Client: The target is the FMN reductase (NADH) RutF.

Target sequence: MDAIANFDALVAAADAPIYVVTVATESERAGCVVGFASQVGIEPRRFLVCVSELNHTYRVVAGATHVAVHLVDSGSRALAQLFGAETGDDIDKFTWCRWHHGPDGVVVLDEAAAWFSGRILERHDFGDHMGLLLEPLGGPKPTEGTTGLRYSDLADLTPGHPA

Starting minibinder: MRRKIGDYEAEVRRDRGRLMFIALLEDKKGRAKPYVLFSEPGEDEEALIKRAEKEIKEILENQ

Consultant: Every structure and binding outcome here is computed, and none comes from measurement.

Client: Binder E9, on strand 2, only grazes target W96. Does E9→K favour predicted binding or disfavour it?

Consultant: Neither, it seems. Lysine also just brushes W96, so the charge here probably matters little. Binder R13 gains a salt bridge to target D92, while binder R2 loses target T95 and W96. The starting design remains the incumbent.

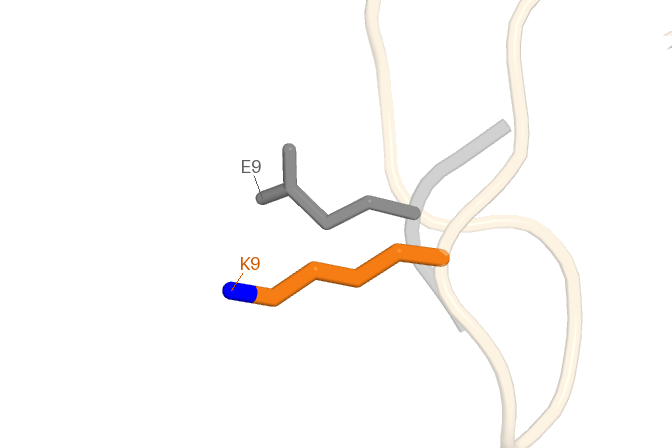
Binder E9→K, with no target residue near enough to draw; close-ups show old side chains in gray, new ones in orange and target residues in blue. Here and below, any dashes link polar atoms that lie close in one sampled model; a bond that most other predictions lack is treated as absent in the text.

Client: Binder A32, on strand 4, rests against target R98. What does A32→P do to predicted affinity?

Consultant: Nothing meaningful; it holds steady. Proline keeps that contact and adds a backbone hydrogen bond to R98, but binder P34 and V36 lose target L79 and L82, perhaps cancelling the gain. A32 stays.

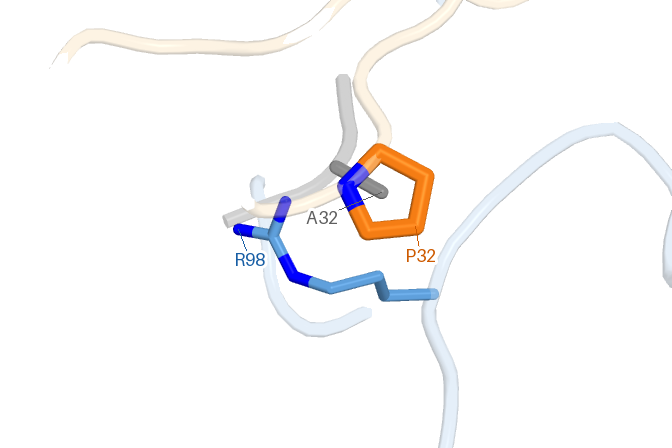
Binder A32→P with target R98.

Client: On strand 4, binder K33 lies against target E111, and binder P34 against target A78 and L79. Does K33→R with P34→K help or hurt in the model?

Consultant: Hurts, badly. The variant has no reliable pose, so its contacts are unknown. A long, charged lysine may fit poorly against that nonpolar part of the target helix, but the two substitutions cannot be separated. Both are dropped.

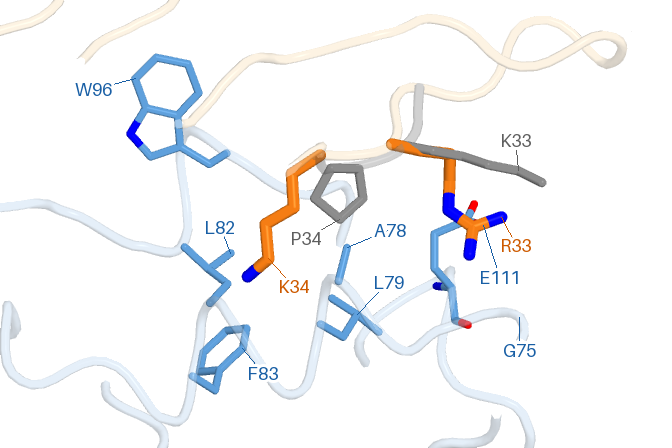
Binder K33→R and P34→K overlaid on the incumbent's pose, with target residues including A78, L79, W96 and E111.

Client: Binder R14 skims target T87. Binder R16, in a loop, forms a salt bridge with target E86 and touches G160 and H161. Does R14→I with R16→Y reduce predicted affinity?

Consultant: No, it leaves it about as is. I14 finds no lasting contact, while Y16 spreads over target A85, E86 and G160 through P162. The ring's broader packing may compensate for the lost salt bridge. The incumbent stands.

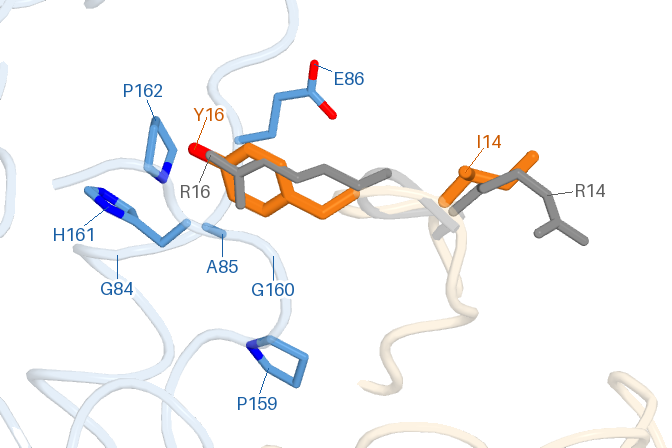
Binder R14→I and R16→Y with target G84 to E86 and P159 to P162.

Client: Binder P34 sits against target A78 and L79. Does P34→T favour modelled binding or disfavour it?

Consultant: Favours it, strongly. Threonine keeps A78, hydrogen-bonds to the backbone of target W96, and bonds to target E111 through both side chain and backbone. Proline has neither a hydroxyl nor a backbone NH, so supplying these donors probably explains the gain. Binder L24 also picks up target C97, and binder E11 hydrogen-bonds to W96, though a few other contacts lapse. This variant becomes the incumbent.

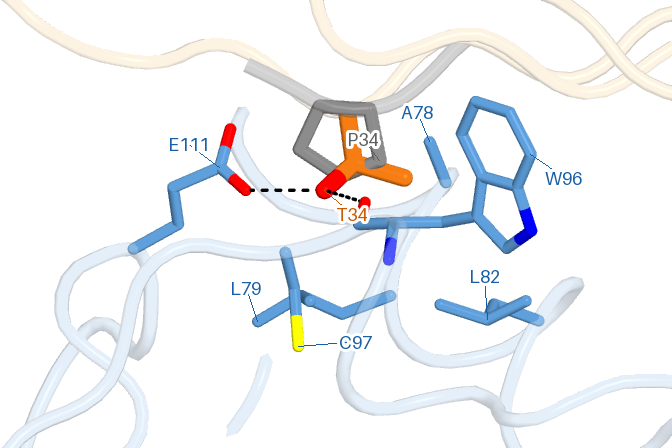
Binder P34→T with target A78, L79, L82, W96, C97 and E111.

Client: Binder M20, on strand 3, touches target A85, and binder A32 touches target R98. What does M20→W with A32→Y do to computed affinity?

Consultant: Lowers it. W20 reaches target L82 and I91 as well as A85, and Y32 stays on R98, but binder R16 loses a hydrogen bond to the backbone of target G84, and binder V36 leaves target A78. The bulky rings may disturb the fit, though neither can be blamed individually. Both are discarded.

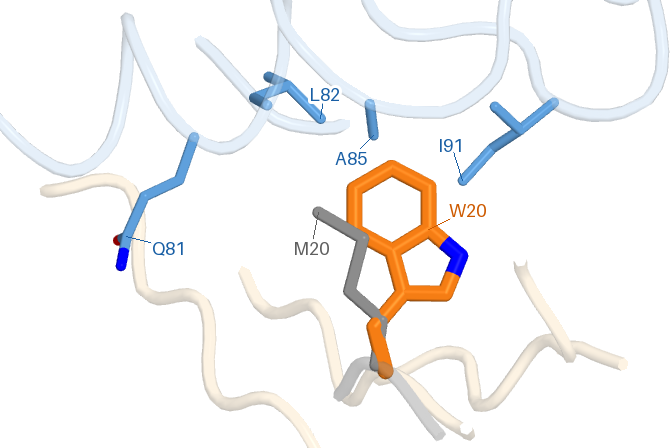
Binder M20→W with target Q81, L82, A85 and I91.

Client: Binder I22, on strand 3, meets target L82, I91 and W96. Does I22→L help or hurt predicted binding?

Consultant: Neither. Leucine keeps L82 and W96 but misses I91, and binder E11 loses its hydrogen bond to W96. This hydrophobic patch apparently accepts more than one aliphatic shape. I22 stays.

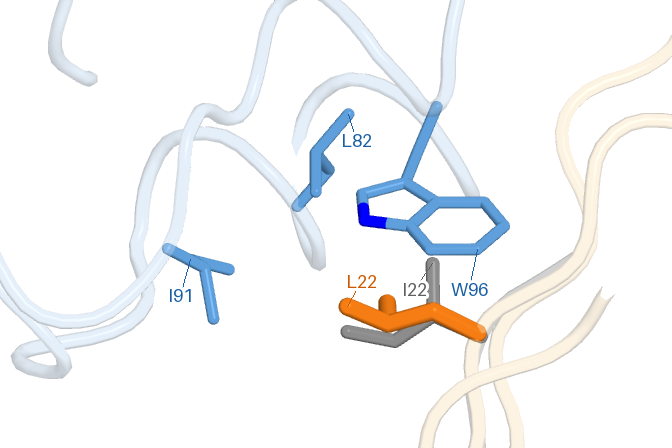
Binder I22→L with target L82, I91 and W96.

Client: Further along that strand, binder L24 nestles against target W96 and C97. Does L24→I reduce modelled affinity?

Consultant: Yes, it reduces it. Isoleucine holds W96 but loses C97. The two side chains are equally large and similarly hydrophobic, so shape is the likely cause: branching next to the backbone changes where the bulk sits. Leucine is retained.

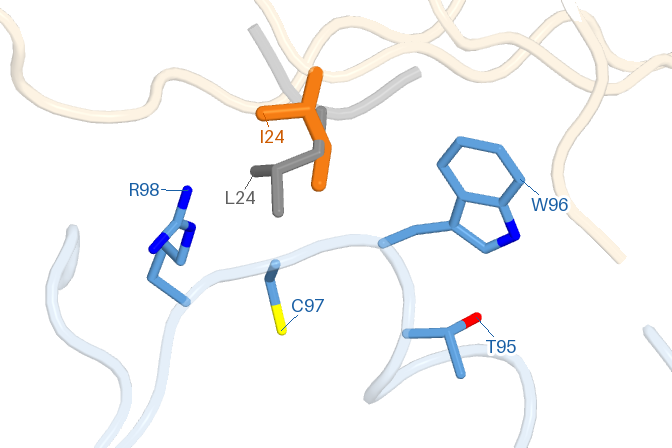
Binder L24→I with target T95, W96, C97 and R98.

Client: Binder R18, on strand 3, has only glancing contact with target L157 and P159. Does R18→K favour predicted binding or disfavour it?

Consultant: Neither, apparently. Lysine keeps the positive charge and merely brushes target D156. One loose contact replaces another, which probably explains the indifference. The incumbent is unchanged.

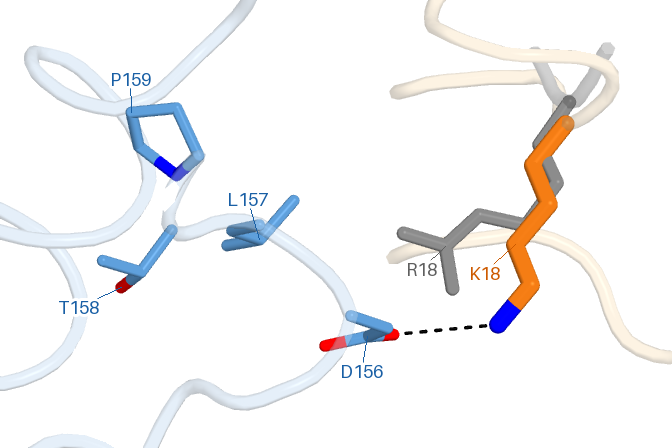
Binder R18→K with target D156 to P159.

Client: Binder V36, on strand 4, leans on A78 and Q81 of the target helix. What does V36→A do to expected affinity?

Consultant: Lowers it. Alanine retains only Q81, and binder R13 loses target I91. New contacts from binder D15 and F38 do not make up for it. A lone methyl group probably leaves too much space against the helix, and valine stays.

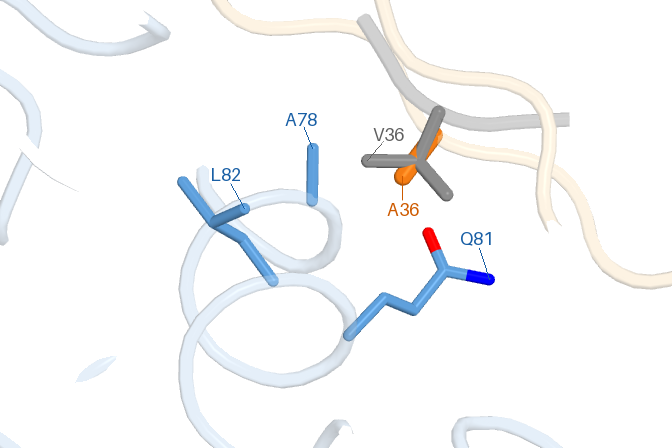
Binder V36→A with target A78, Q81 and L82.

Client: Binder I22 contacts target L82, I91 and W96, while binder K33 now hardly reaches target G75 and E111. Does I22→M with K33→I help or hurt in the model?

Consultant: Helps. M22 keeps the same partners, and I33 only skims E111. The additions come elsewhere: binder M20 meets target L82, binder E26 forms a salt bridge with target R98, and binder G30 hydrogen-bonds to R98 through its backbone, although binder V36 leaves target A78. Flexible methionine may let the sheet settle differently, but neither substitution can take the credit alone. Both enter the incumbent.

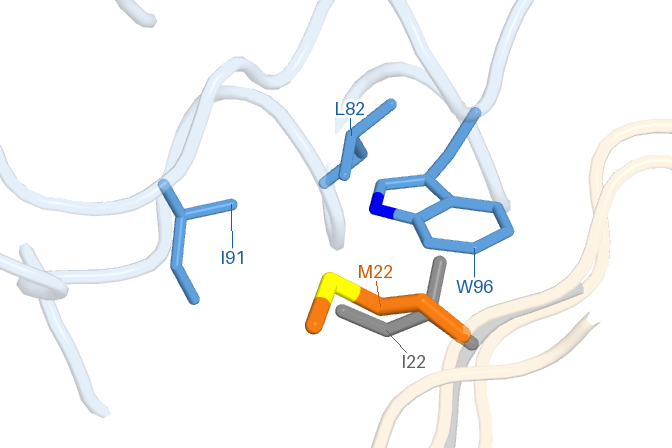
Binder I22→M with target L82, I91 and W96.

Client: Binder A10 grazes target W96, and binder L24 lies on W96 and C97. Does A10→S with L24→F reduce computed affinity?

Consultant: Yes, it does. S10 remains marginal, while F24 keeps leucine's partners and adds target R98, and binder F38 gains target L157. Those contacts do not explain the decline. The ring may fit awkwardly, or serine may weaken its strand. Neither is kept.

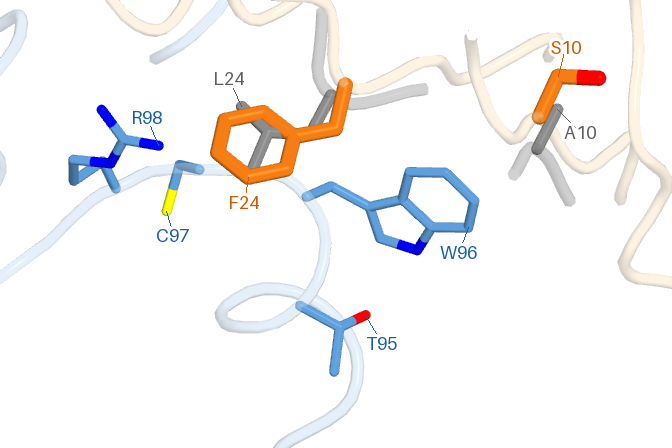
Binder A10→S and L24→F with target T95 to R98.

Client: Binder R2, on strand 1, rests on target W96, which binder E9 just brushes. Does R2→V with E9→D favour predicted binding or disfavour it?

Consultant: Neither, it seems. V2 and D9 both lie against W96. That suggests position 2 can supply its packing without arginine's charge or length. The incumbent carries on.

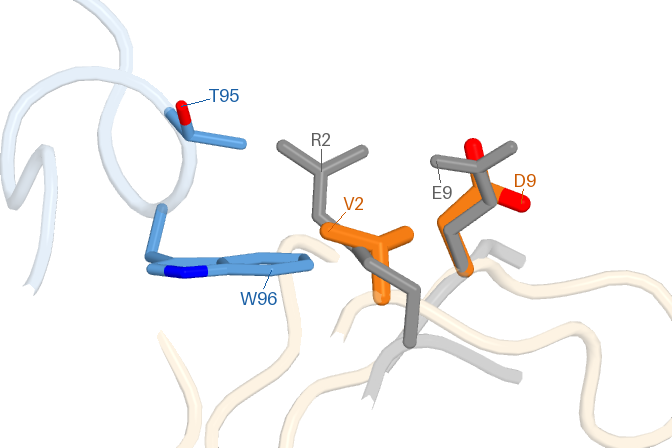
Binder R2→V and E9→D with target T95 and W96.

Client: In this incumbent, binder R18 sits against target P159. What does R18→K do to modelled affinity here?

Consultant: Nothing meaningful. Lysine trades P159 for a salt bridge with target D156. An ion pair at the edge of an interface competes with water, so it may be worth no more than the packing it replaces. R18 stays.

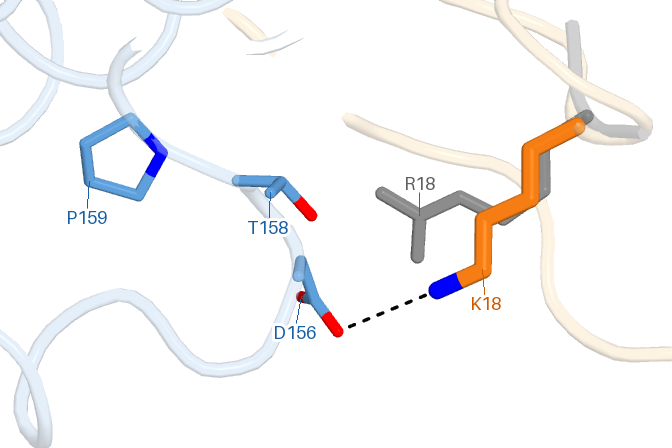
Binder R18→K with target D156, T158 and P159.

Client: Binder E26, on strand 3, has a salt bridge to target R98. Does E26→K help or hurt predicted binding?

Consultant: Hurts. Lysine makes no stable target contact. The reversal removes the salt bridge and puts a positive charge near arginine, and either effect could account for the loss. Glutamate is retained.

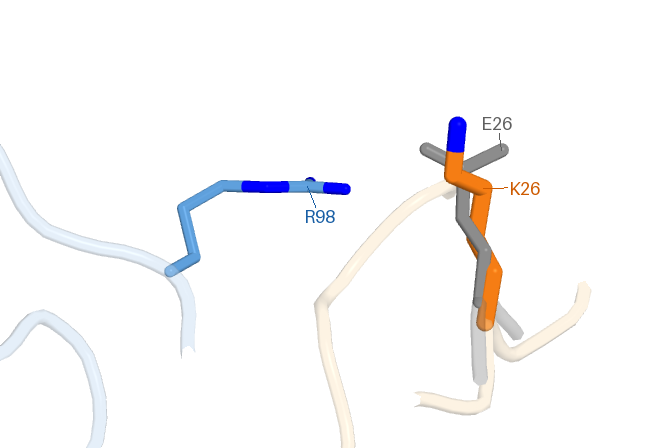
Binder E26→K with target R98.

Client: Binder L24 covers target W96 and C97. Does L24→T reduce expected affinity?

Consultant: Yes, sharply. Threonine hydrogen-bonds to the backbone of W96 but gives up the packing on both residues. It branches like isoleucine and is also smaller and more polar, which plausibly explains the steeper fall. With the phenylalanine variant also behind, the site seems to want leucine's particular shape, and L24 stays.

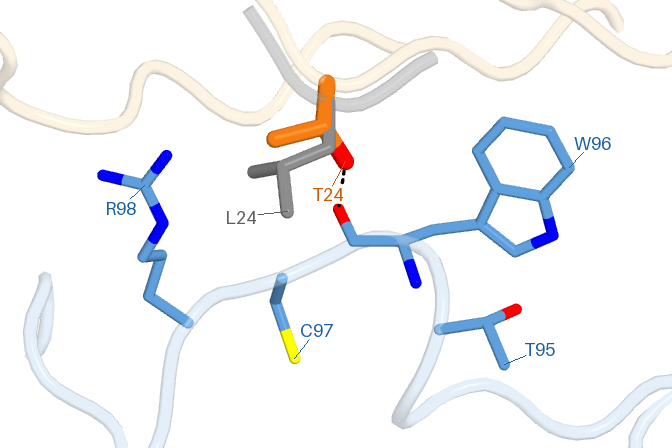
Binder L24→T with target T95 to R98.

Client: Binder V36 now touches target Q81 and L82. Does V36→I favour computed binding or disfavour it?

Consultant: Neither, as far as the prediction shows. Isoleucine adds target A78, but binder M22 loses L82. Taken with the alanine result, this suggests valine provides enough bulk and more brings no benefit. V36 remains.

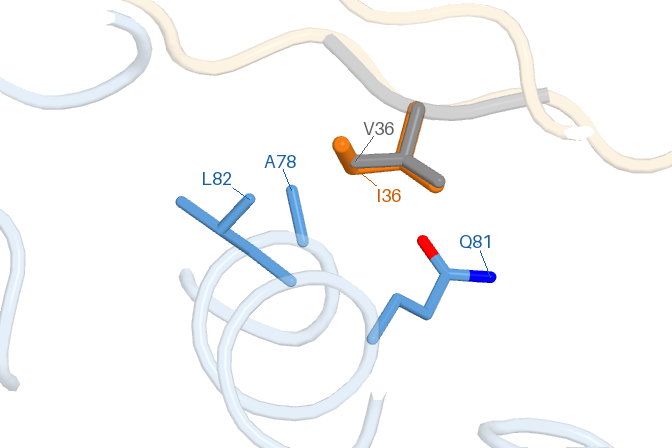
Binder V36→I with target A78, Q81 and L82.

Client: Binder D15, on strand 2, touches target A85 and hydrogen-bonds to the backbone of E86. Binder F38, on strand 4, lies on target Q81. What does D15→Y with F38→Q do to predicted affinity?

Consultant: Lowers it. Y15 moves to target T87 without the hydrogen bond, Q38 only skims target L157 and P159, and binder M20 loses target L82. The missing bond, the missing aromatic packing or both could be responsible. The pair is dropped.

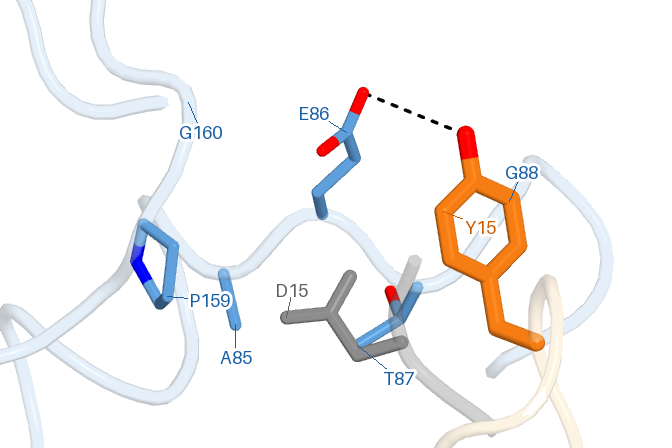
Binder D15→Y with target A85 to G88, P159 and G160.

Client: Binder E11, on strand 2, rests on target W96, and binder D15 holds target A85 and the E86 backbone. Does E11→Q with D15→S help or hurt in the model?

Consultant: Neither. Q11 lies against target I91 and W96 and hydrogen-bonds to W96, while S15 keeps the bond to E86. Binder R13 loses its bond to the backbone of target D90. Position 15 may need a short hydrogen-bonding side chain more than a negative charge. The incumbent stands.

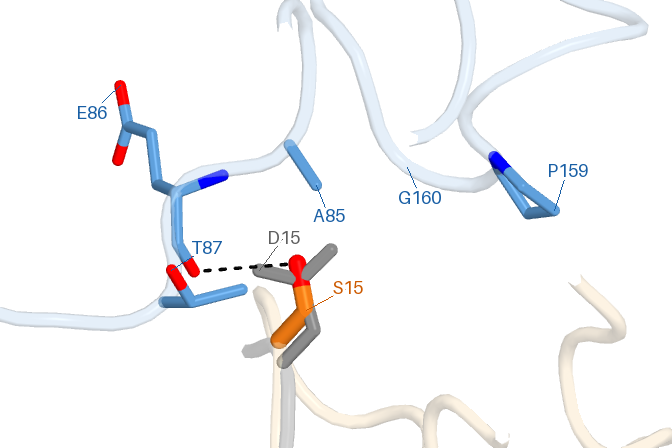
Binder D15→S with target A85, E86, T87, P159 and G160.

Client: Which design comes out best overall?

Consultant: The one carrying P34→T, I22→M and K33→I. Its predicted binding is far better than the starting design's, and its interface is modelled with confidence.

Final sequence: MRRKIGDYEAEVRRDRGRLMFMALLEDKKGRAITYVLFSEPGEDEEALIKRAEKEIKEILENQ

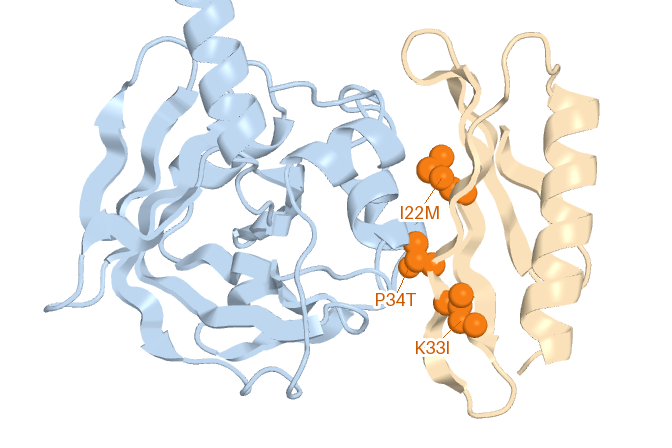
The whole final complex, with the target in pale blue, the binder in pale orange and side chains that differ from the start as orange spheres.

Client: What does this target want from a binder?

Consultant: The predictions favour a sheet that covers target L82, I91 and W96 with well-fitted nonpolar side chains, flanked by polar anchors. On the binder, that means leucine at 24 against target W96 and C97, methionine or a similar aliphatic residue at 22, and valine or isoleucine at 36 against the target helix. The clearest gain comes from threonine at 34, bonding to target E111 and the W96 backbone. Glutamate at 26 suits target R98, and a short polar residue at 15 seems to suit the target's E86 backbone. Binder positions 2, 9 and 18 tolerate the changes tried.

The predictions disfavour isoleucine or threonine at 24, alanine at 36 and lysine at 26. Lysine at 34, large rings at 15, 20, 24 or 32, and glutamine at 38 also deserve caution, though each appears only in a paired substitution. Additional contacts alone do not reliably improve predicted binding.